Biochemist: The target is holo-[acyl-carrier-protein] synthase from Actinomycetes, with this sequence: MGVLGMGVDLVHVPSFAEGLTRPGSTFAASVFTVGERATATRRGLAGDALHRFLAGRWAVKEAVVKAWSQALYGSPPPIPRDELDWRDIEVVADAWGRVAVTFHGRVAESEIWPAEKFHVSISHDGEHAIATAMLSD

The starting minibinder is: HHNDEEYLRILEQGMARARAKSQQAAAAGDFDATDRYLQQFDLLFYIADLLKKDPEKALRFVSEMTDEQLEKAVRVAAEMGDDDLIAFFRRNH

Co-folded model of the target and the binder:
Amino acid sequence: MGVLGMGVDLVHVPSFAEGLTRPGSTFAASVFTVGERATATRRGLAGDALHRFLAGRWAVKEAVVKAWSQALYGSPPPIPRDELDWRDIEVVADAWGRVAVTFHGRVAESEIWPAEKFHVSISHDGEHAIATAMLSD
Amino acid sequence: HHNDEEYLRILEQGMARARAKSQQAAAAGDFDATDRYLQQFDLLFYIADLLKKDPEKALRFVSEMTDEQLEKAVRVAAEMGDDDLIAFFRRNH
């Protein structure tokens, strides 16, 4: 059992929210799945609570990409960064609030490792969200 | 004298209370409480969704919660003032 790659991403929530809410922005629609948005809606999230939630999910997606990129050090990425559909990396949670990822589309079709090999975690403190991802063999 | 529709009503009312408590906590800047109530909401949502699909599995899920998991769920229900939800957990565990 080994660690093939690790990723971390730190998000300043107010700066993230500014980018998310800028007039004309399509960022939220391009990054977050219907399932992730439905979770926020069911929870009644709005304002700062919504921004904290979305920032955490975003941090997980970035951390996952960093983890698999590290595992492929010296090799071309399987999906060029400008072709990556961030919705293909979906962050889900169980009954106990533990987060995991599931893959769709090109990420599911081209990934060398299945989603269950990525171990993810989120934390929030003050104005920041942080996520870690660990890819295991 | 089991009533799946009554259980669903209790769970949905608990979800509404948990959501409202989370919103109040977030407005007050208390994100520890926000997260605690959102975790309660997620638990209740899971049980309610399972109850709609397979009531026996839903009740088995509740009966198989660890003592620690049950104690936390009951404590949060008490913080919400939700006696029906406390009774639901105790009856089915």
């Amino acid at each position: 059992m080994g660690v093939l790659g690790m990723g971390v991403d730190l998000v300043h929530v107010p700066s993230f929210a500014e980018g998310l809410t800028r007039p004309g922005s399509t960022f939220a629609a391009s990054v977050f799945t219907v399932g992730e948005r439905a979770t926020a809606t069911r929870r009644g999230l709005a304002g700062d609570a919504l921004h904290r939630f979305l920032a955490g999910r975003w941090a997980v997606k970035e951390a996952v990409v960093k983890a698999w990129s590290q595992a492929l050090y010296g090799s071309p990425p399987p999906i060029p960064r400008d072709e990556l559909d961030w919705r293909d990396i979906e962050v889900v949670a169980d009954a106990w609030g533990r987060v995991a990822v599931t893959f769709h589309g090109r990420v599911a079709e081209s990934e060398i490792w299945p989603a269950e090999k990525f171990h993810v975690s989120i934390s929030h403190d003050g104005e920041h969200a942080i996520a870690t991802a660990m890819l295991s063999d | 004298h089991h009533n799946d529709e009554e259980y669903l009503r209790i769970l949905e009312q608990g979800m509404a209370r948990a959501r409202a408590k989370s919103q109040q906590a977030a407005a007050a800047g208390d994100f520890d409480a926000t997260d605690r109530y959102l975790q309660q909401f997620d638990l209740l949502f899971y049980i309610a969704d399972l109850l709609k699909k397979d009531p026996e599995k839903a009740l088995r899920f509740v009966s198989e919660m660890t003592d620690e998991q049950l104690e936390k769920a009951v404590r949060v229900a008490a913080e919400m003032g939700d006696d029906d939800l406390i009774a639901f957990f105790r009856r089915n565990h």

Structural biologist: Every structure and every effect on binding here comes from computation, not measurement.

Biochemist: What does F41L do? In the binder's second helix, F41 lies against target R42 and R43.

Structural biologist: The mutant is a poorer predicted binder than the starting design, which remains the incumbent. It has no reliable placement on the target, so its contacts are unknown. A flat ring probably covers those arginine side chains better than a smaller, branched leucine.

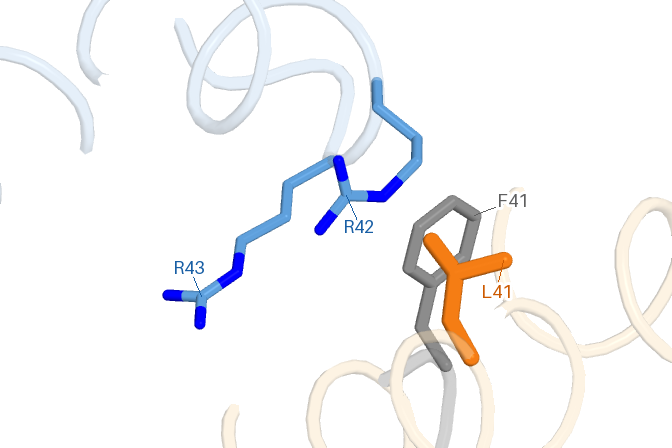
F41L beside target R42 and R43, with the old side chain gray, the new one orange and target residues blue. Only one of the repeated predictions is pictured each time, with dashes for its possible hydrogen bonds; a bond that most other predictions lack is treated as absent in the text.

Biochemist: How about F45H+Q69E? Binder F45, in helix 2, touches target R42, and binder Q69, in helix 4, touches target W96.

Structural biologist: That pair makes a far poorer predicted binder, with no dependable pose. Histidine offers less nonpolar surface, and glutamate puts a charge beside a tryptophan ring. Either could be responsible.

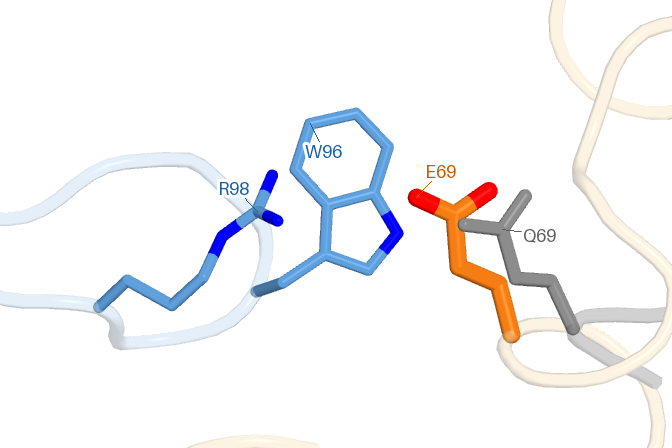
Q69E with target W96 and R98.

Biochemist: D35N+L43F changes two helix 2 residues. D35 forms a salt bridge with target R52, and L43 rests on target W96. What happens?

Structural biologist: It is a far poorer predicted binder, and its position on the target is uncertain. Neutral asparagine cannot keep the charge pairing, and phenylalanine may crowd its neighbours, but this mutant does not separate the two effects.

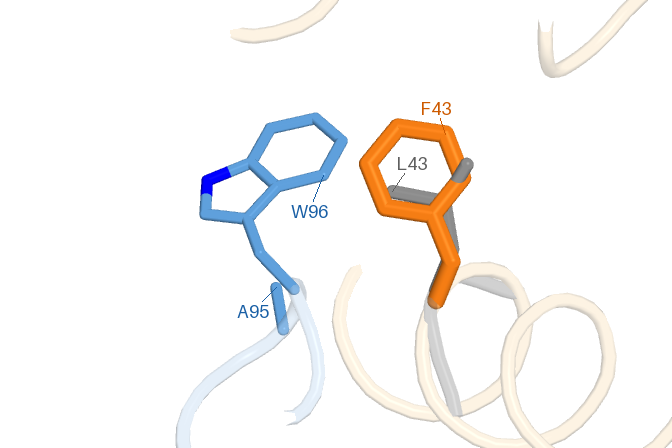
L43F overlaid on the incumbent's pose, with target A95 and W96.

Biochemist: And F31Y+Q39N, on the same helix? F31 contacts target R52, while Q39 lies against target W96 and hydrogen-bonds to its backbone.

Structural biologist: The result is a poorer predicted binder whose contacts cannot be assigned. Asparagine is one carbon shorter than glutamine and may not reach that backbone, though tyrosine's added hydroxyl could also matter.

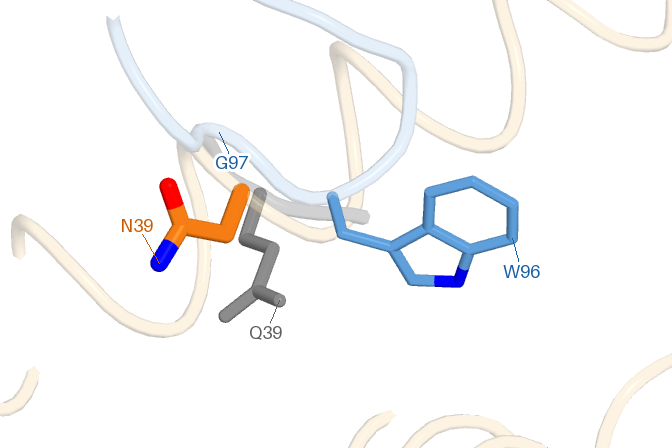
Q39N near target W96 and G97.

Biochemist: What about Q23T+L38E? Q23, in helix 1, hydrogen-bonds to the backbone of target G44, and L38, in helix 2, nestles against target R43 and L45.

Structural biologist: This one is a far poorer predicted binder, without a trustworthy pose. Threonine may be too short for the hydrogen bond, and glutamate brings charge to a partly greasy patch. A nearby arginine does not guarantee that an acid will fit, although neither substitution can be blamed individually.

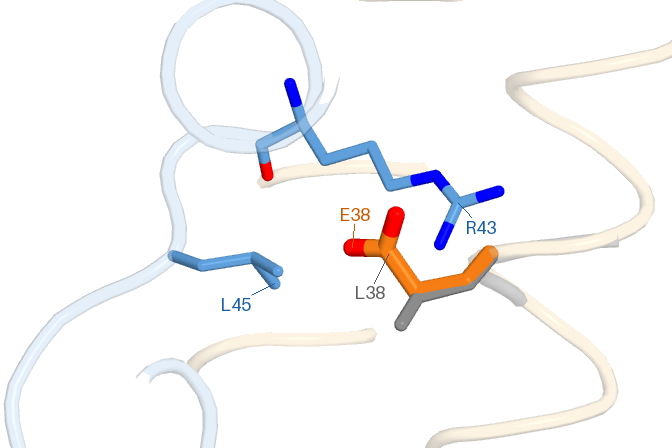
L38E overlaid on the incumbent's pose, with target R43 and L45.

Biochemist: What does L43F do alone, where the leucine touches target W96?

Structural biologist: It gives a poorer predicted binder, again with uncertain placement. The rigid, larger ring probably fits less well there. The loss is smaller than with D35N+L43F, which suggests that the binder's D35 salt bridge contributes too.

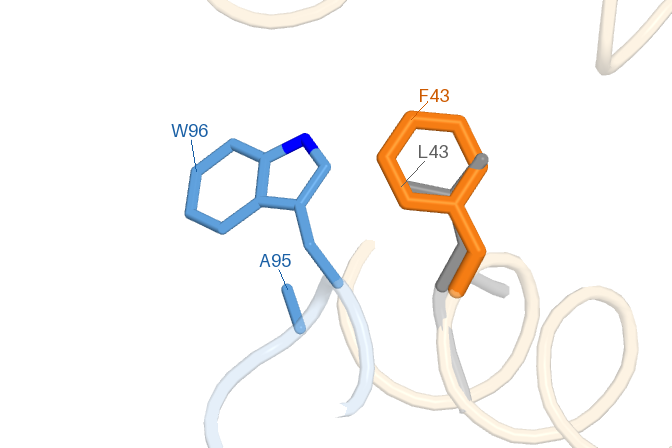
L43F beside target A95 and W96.

Biochemist: How does A26V+F41E fare? A26, in helix 1, only grazes target A49, while F41 covers target R42 and R43.

Structural biologist: It comes out a far poorer predicted binder, with no clear docking arrangement. Taken with F41L, it suggests that these arginines favor an aromatic face at binder position 41, even over an opposite charge. The bulkier valine may share the blame.

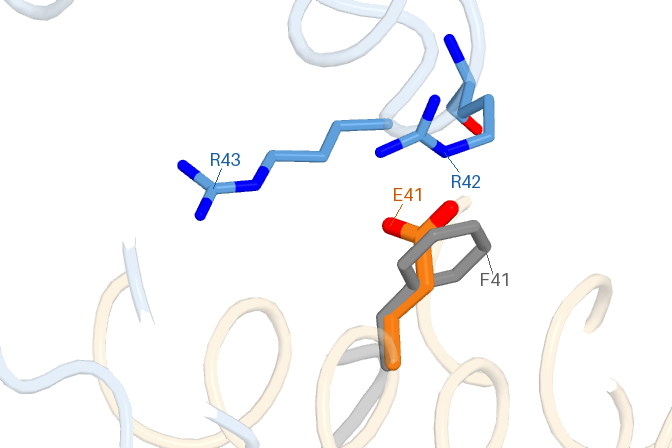
F41E overlaid on the incumbent's pose, with target R42 and R43.

Biochemist: And F45W, where the phenylalanine leans on target R42?

Structural biologist: This mutant is a better predicted binder and becomes the incumbent, so later mutants are built on W45. The tryptophan contacts the same arginine. Its larger ring system plausibly covers more of that side chain, and its electron-rich face suits a positive charge.

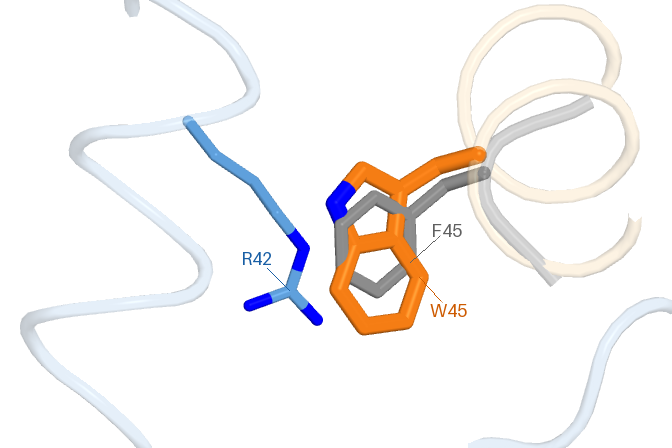
F45W with target R42.

Biochemist: What about Q39N by itself? In this incumbent, Q39 hydrogen-bonds to the backbone of target W96.

Structural biologist: That is a far poorer predicted binder, and no pose can be trusted. Both side chains end in an amide, so reach is the likely issue. This isolates Q39N as harmful here, but the changed background leaves the earlier effect of F31Y unresolved.

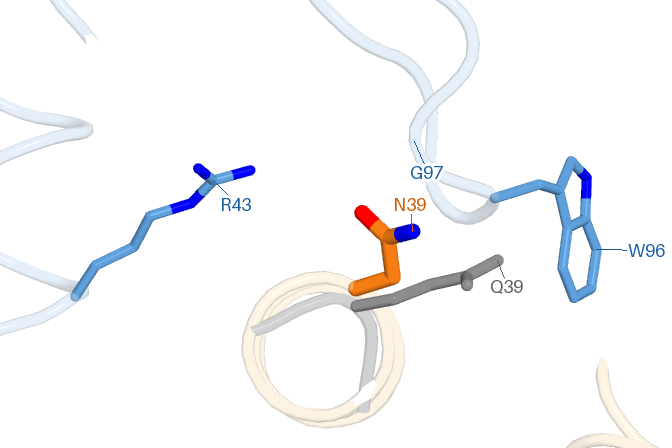
Q39N with target R43, W96 and G97.

Biochemist: W45Q replaces the tryptophan lying against target R42. How does it compare?

Structural biologist: It is a far poorer predicted binder than the incumbent, with unresolved contacts. Glutamine can hydrogen-bond but has no aromatic face. A preference for a broad, largely nonpolar ring would fit everything seen at this position, including the histidine in F45H+Q69E.

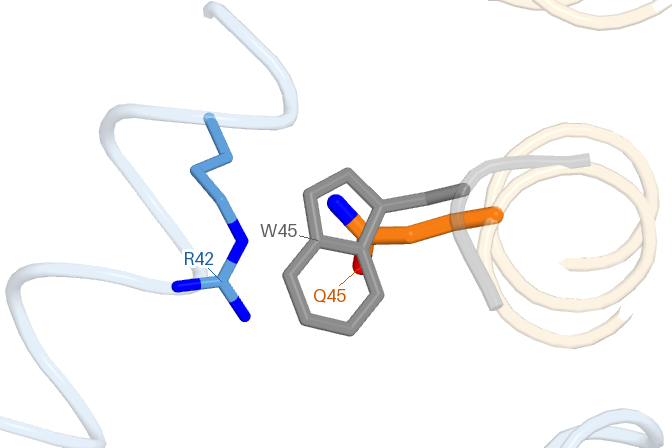
W45Q beside target R42.

Biochemist: What happens with F31E+L38F? F31 sits against target R52, and L38 against target R43 and L45.

Structural biologist: Together they yield a far poorer predicted binder that cannot be placed reliably. Glutamate could in principle pair with the arginine, but it gives up the ring's surface. Phenylalanine keeps position 38 nonpolar but may be the wrong shape. Their separate effects are unknown.

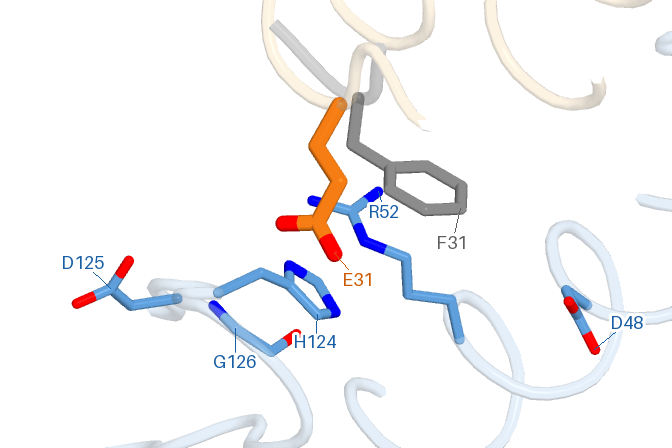
F31E overlaid on the incumbent's pose, with target residues including D48 and R52.

Biochemist: And R19W? Binder R19, in helix 1, hydrogen-bonds to the backbone of target R42 and runs along target R43 and G44.

Structural biologist: Here the outcome is a far poorer predicted binder, lacking a dependable pose. A bulky, rigid ring probably cannot follow the path by which the slender arginine reaches the target backbone.

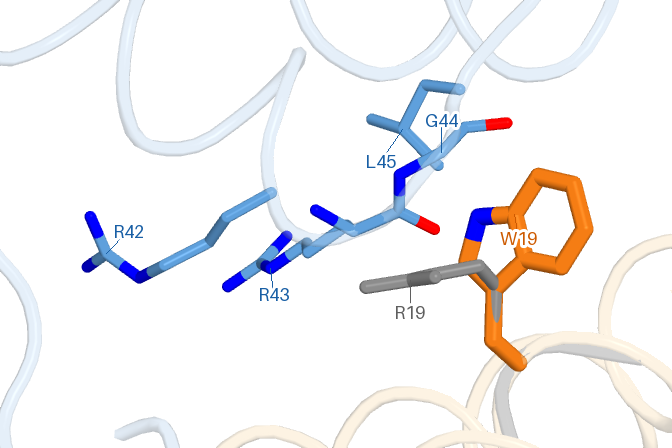
R19W overlaid on the incumbent's pose, with target R42, R43, G44 and L45.

Biochemist: How about Y46H+A87E? Y46, in helix 2, touches target A95, while A87, in helix 5, makes no consistent target contact.

Structural biologist: The pair gives a better predicted binder, and both substitutions carry forward in the new incumbent. H46 still touches target A95, and E87 has no regular partner on the target. The contacts do not explain the gain, and neither substitution can take the credit alone.

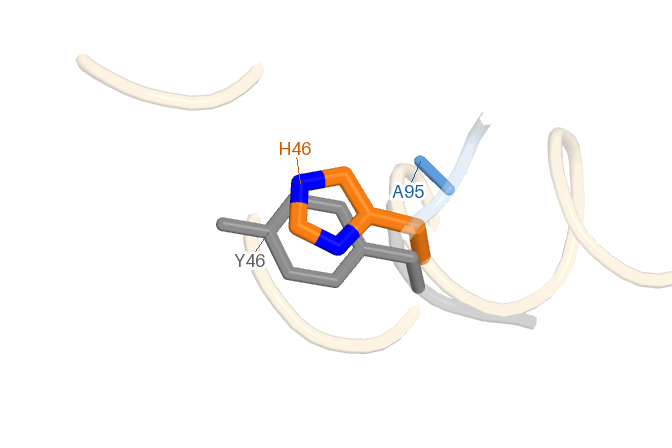
Y46H with target A95.

Biochemist: What does R19M do? In this incumbent, binder R19 lies along target R43 and G44.

Structural biologist: It makes a far poorer predicted binder, with its placement in doubt. Methionine is long and flexible, so those qualities seem insufficient. Both replacements at position 19 remove arginine's charged, hydrogen-bonding tip, which may be what matters, even though this incumbent's model lacks the backbone hydrogen bond.

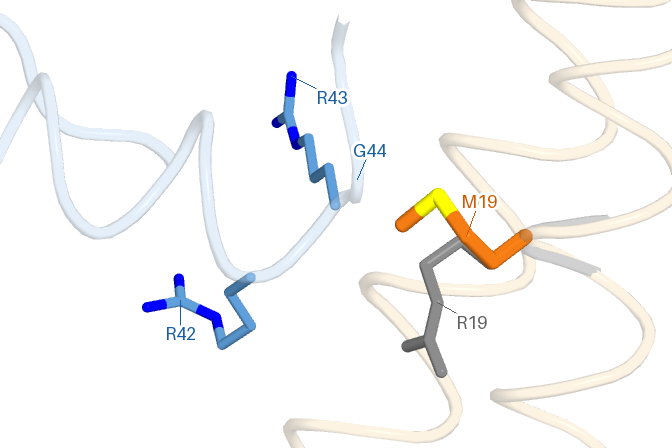
R19M overlaid on the incumbent's pose, with target R42, R43 and G44.

Biochemist: And S63A? That serine, in binder helix 3, has no persistent contact with the target.

Structural biologist: The mutant is about as good a predicted binder as the incumbent, which stays and keeps its serine. Alanine does not engage the target consistently either, so the hydroxyl probably matters little to the interface.

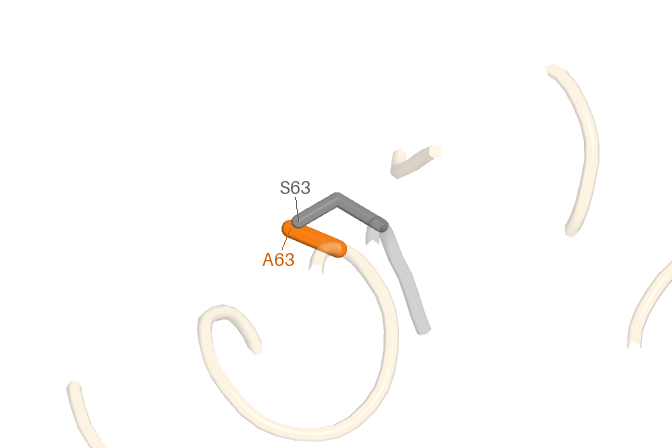
S63A, with no target residue close enough to be drawn.

Biochemist: What about F31W, where the phenylalanine rests against target R52?

Structural biologist: It is a far better predicted binder and takes over as the incumbent. W31 keeps the contact with target R52 and also reaches target D48 and A49. The larger ring system probably helps by spanning more of that target helix while still offering the arginine an aromatic face.

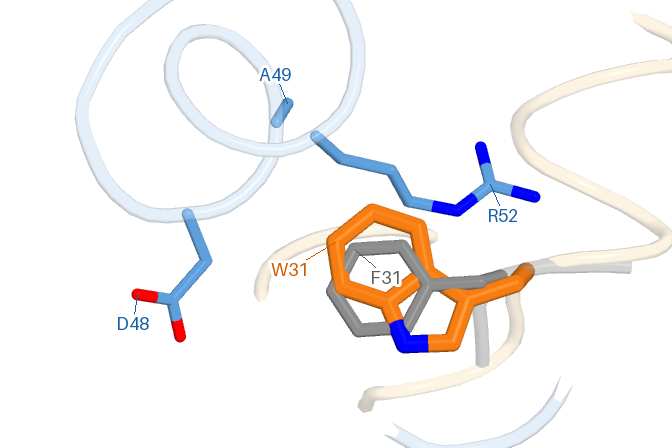
F31W with target D48, A49 and R52.

Biochemist: Which design is best overall?

Structural biologist: The one carrying F31W+F45W+Y46H+A87E. It is a far better predicted binder than the starting design, and its interface is modelled with confidence. Its sequence is: HHNDEEYLRILEQGMARARAKSQQAAAAGDWDATDRYLQQFDLLWHIADLLKKDPEKALRFVSEMTDEQLEKAVRVAAEMGDDDLIEFFRRNH

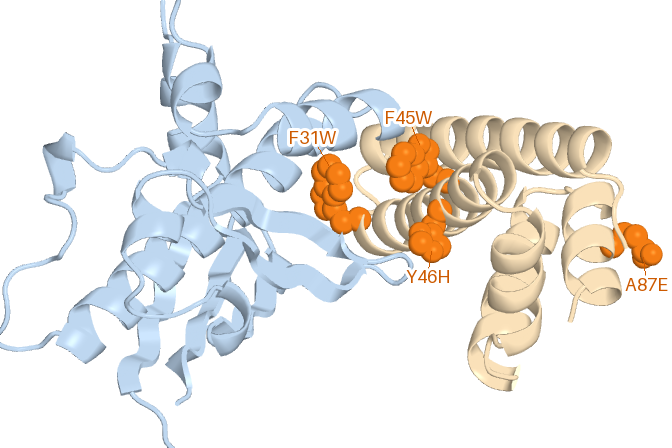
The whole final complex, with the target pale blue, the binder pale orange and side chains that differ from the start as orange spheres.

Biochemist: So what does this target want from a binder?

Structural biologist: The predictions favor broad aromatic surfaces against its arginines, presented by binder helix 2. That means tryptophan at 31 for target D48, A49 and R52, tryptophan at 45 for target R42, and phenylalanine at 41 for target R42 and R43. Among those rings, binder D35 and D42 form salt bridges with target R52 and R43, respectively, and binder L38 supplies nonpolar contact with target R43 and L45. The evidence for D35 and L38 comes from paired substitutions, and D42 is never varied.

They also favor long polar side chains at binder positions 19 and 39. In the final model, R19 hydrogen-bonds to the target backbone, as does its helix 1 neighbour Q23. Q39 now simply rests against target W96, joining binder H46, F61 and Q69 around the target's A95 and W96 loop.

The changes to avoid, by these predictions, are shortening Q39, replacing R19 with a nonpolar residue, removing the rings at 41 or 45, and enlarging L43 to phenylalanine. Glutamate at 31, 38 or 41 also looks unpromising, though each appears only alongside another substitution. Despite the target's positive charges, the predictions favor keeping nonpolar surface at those positions.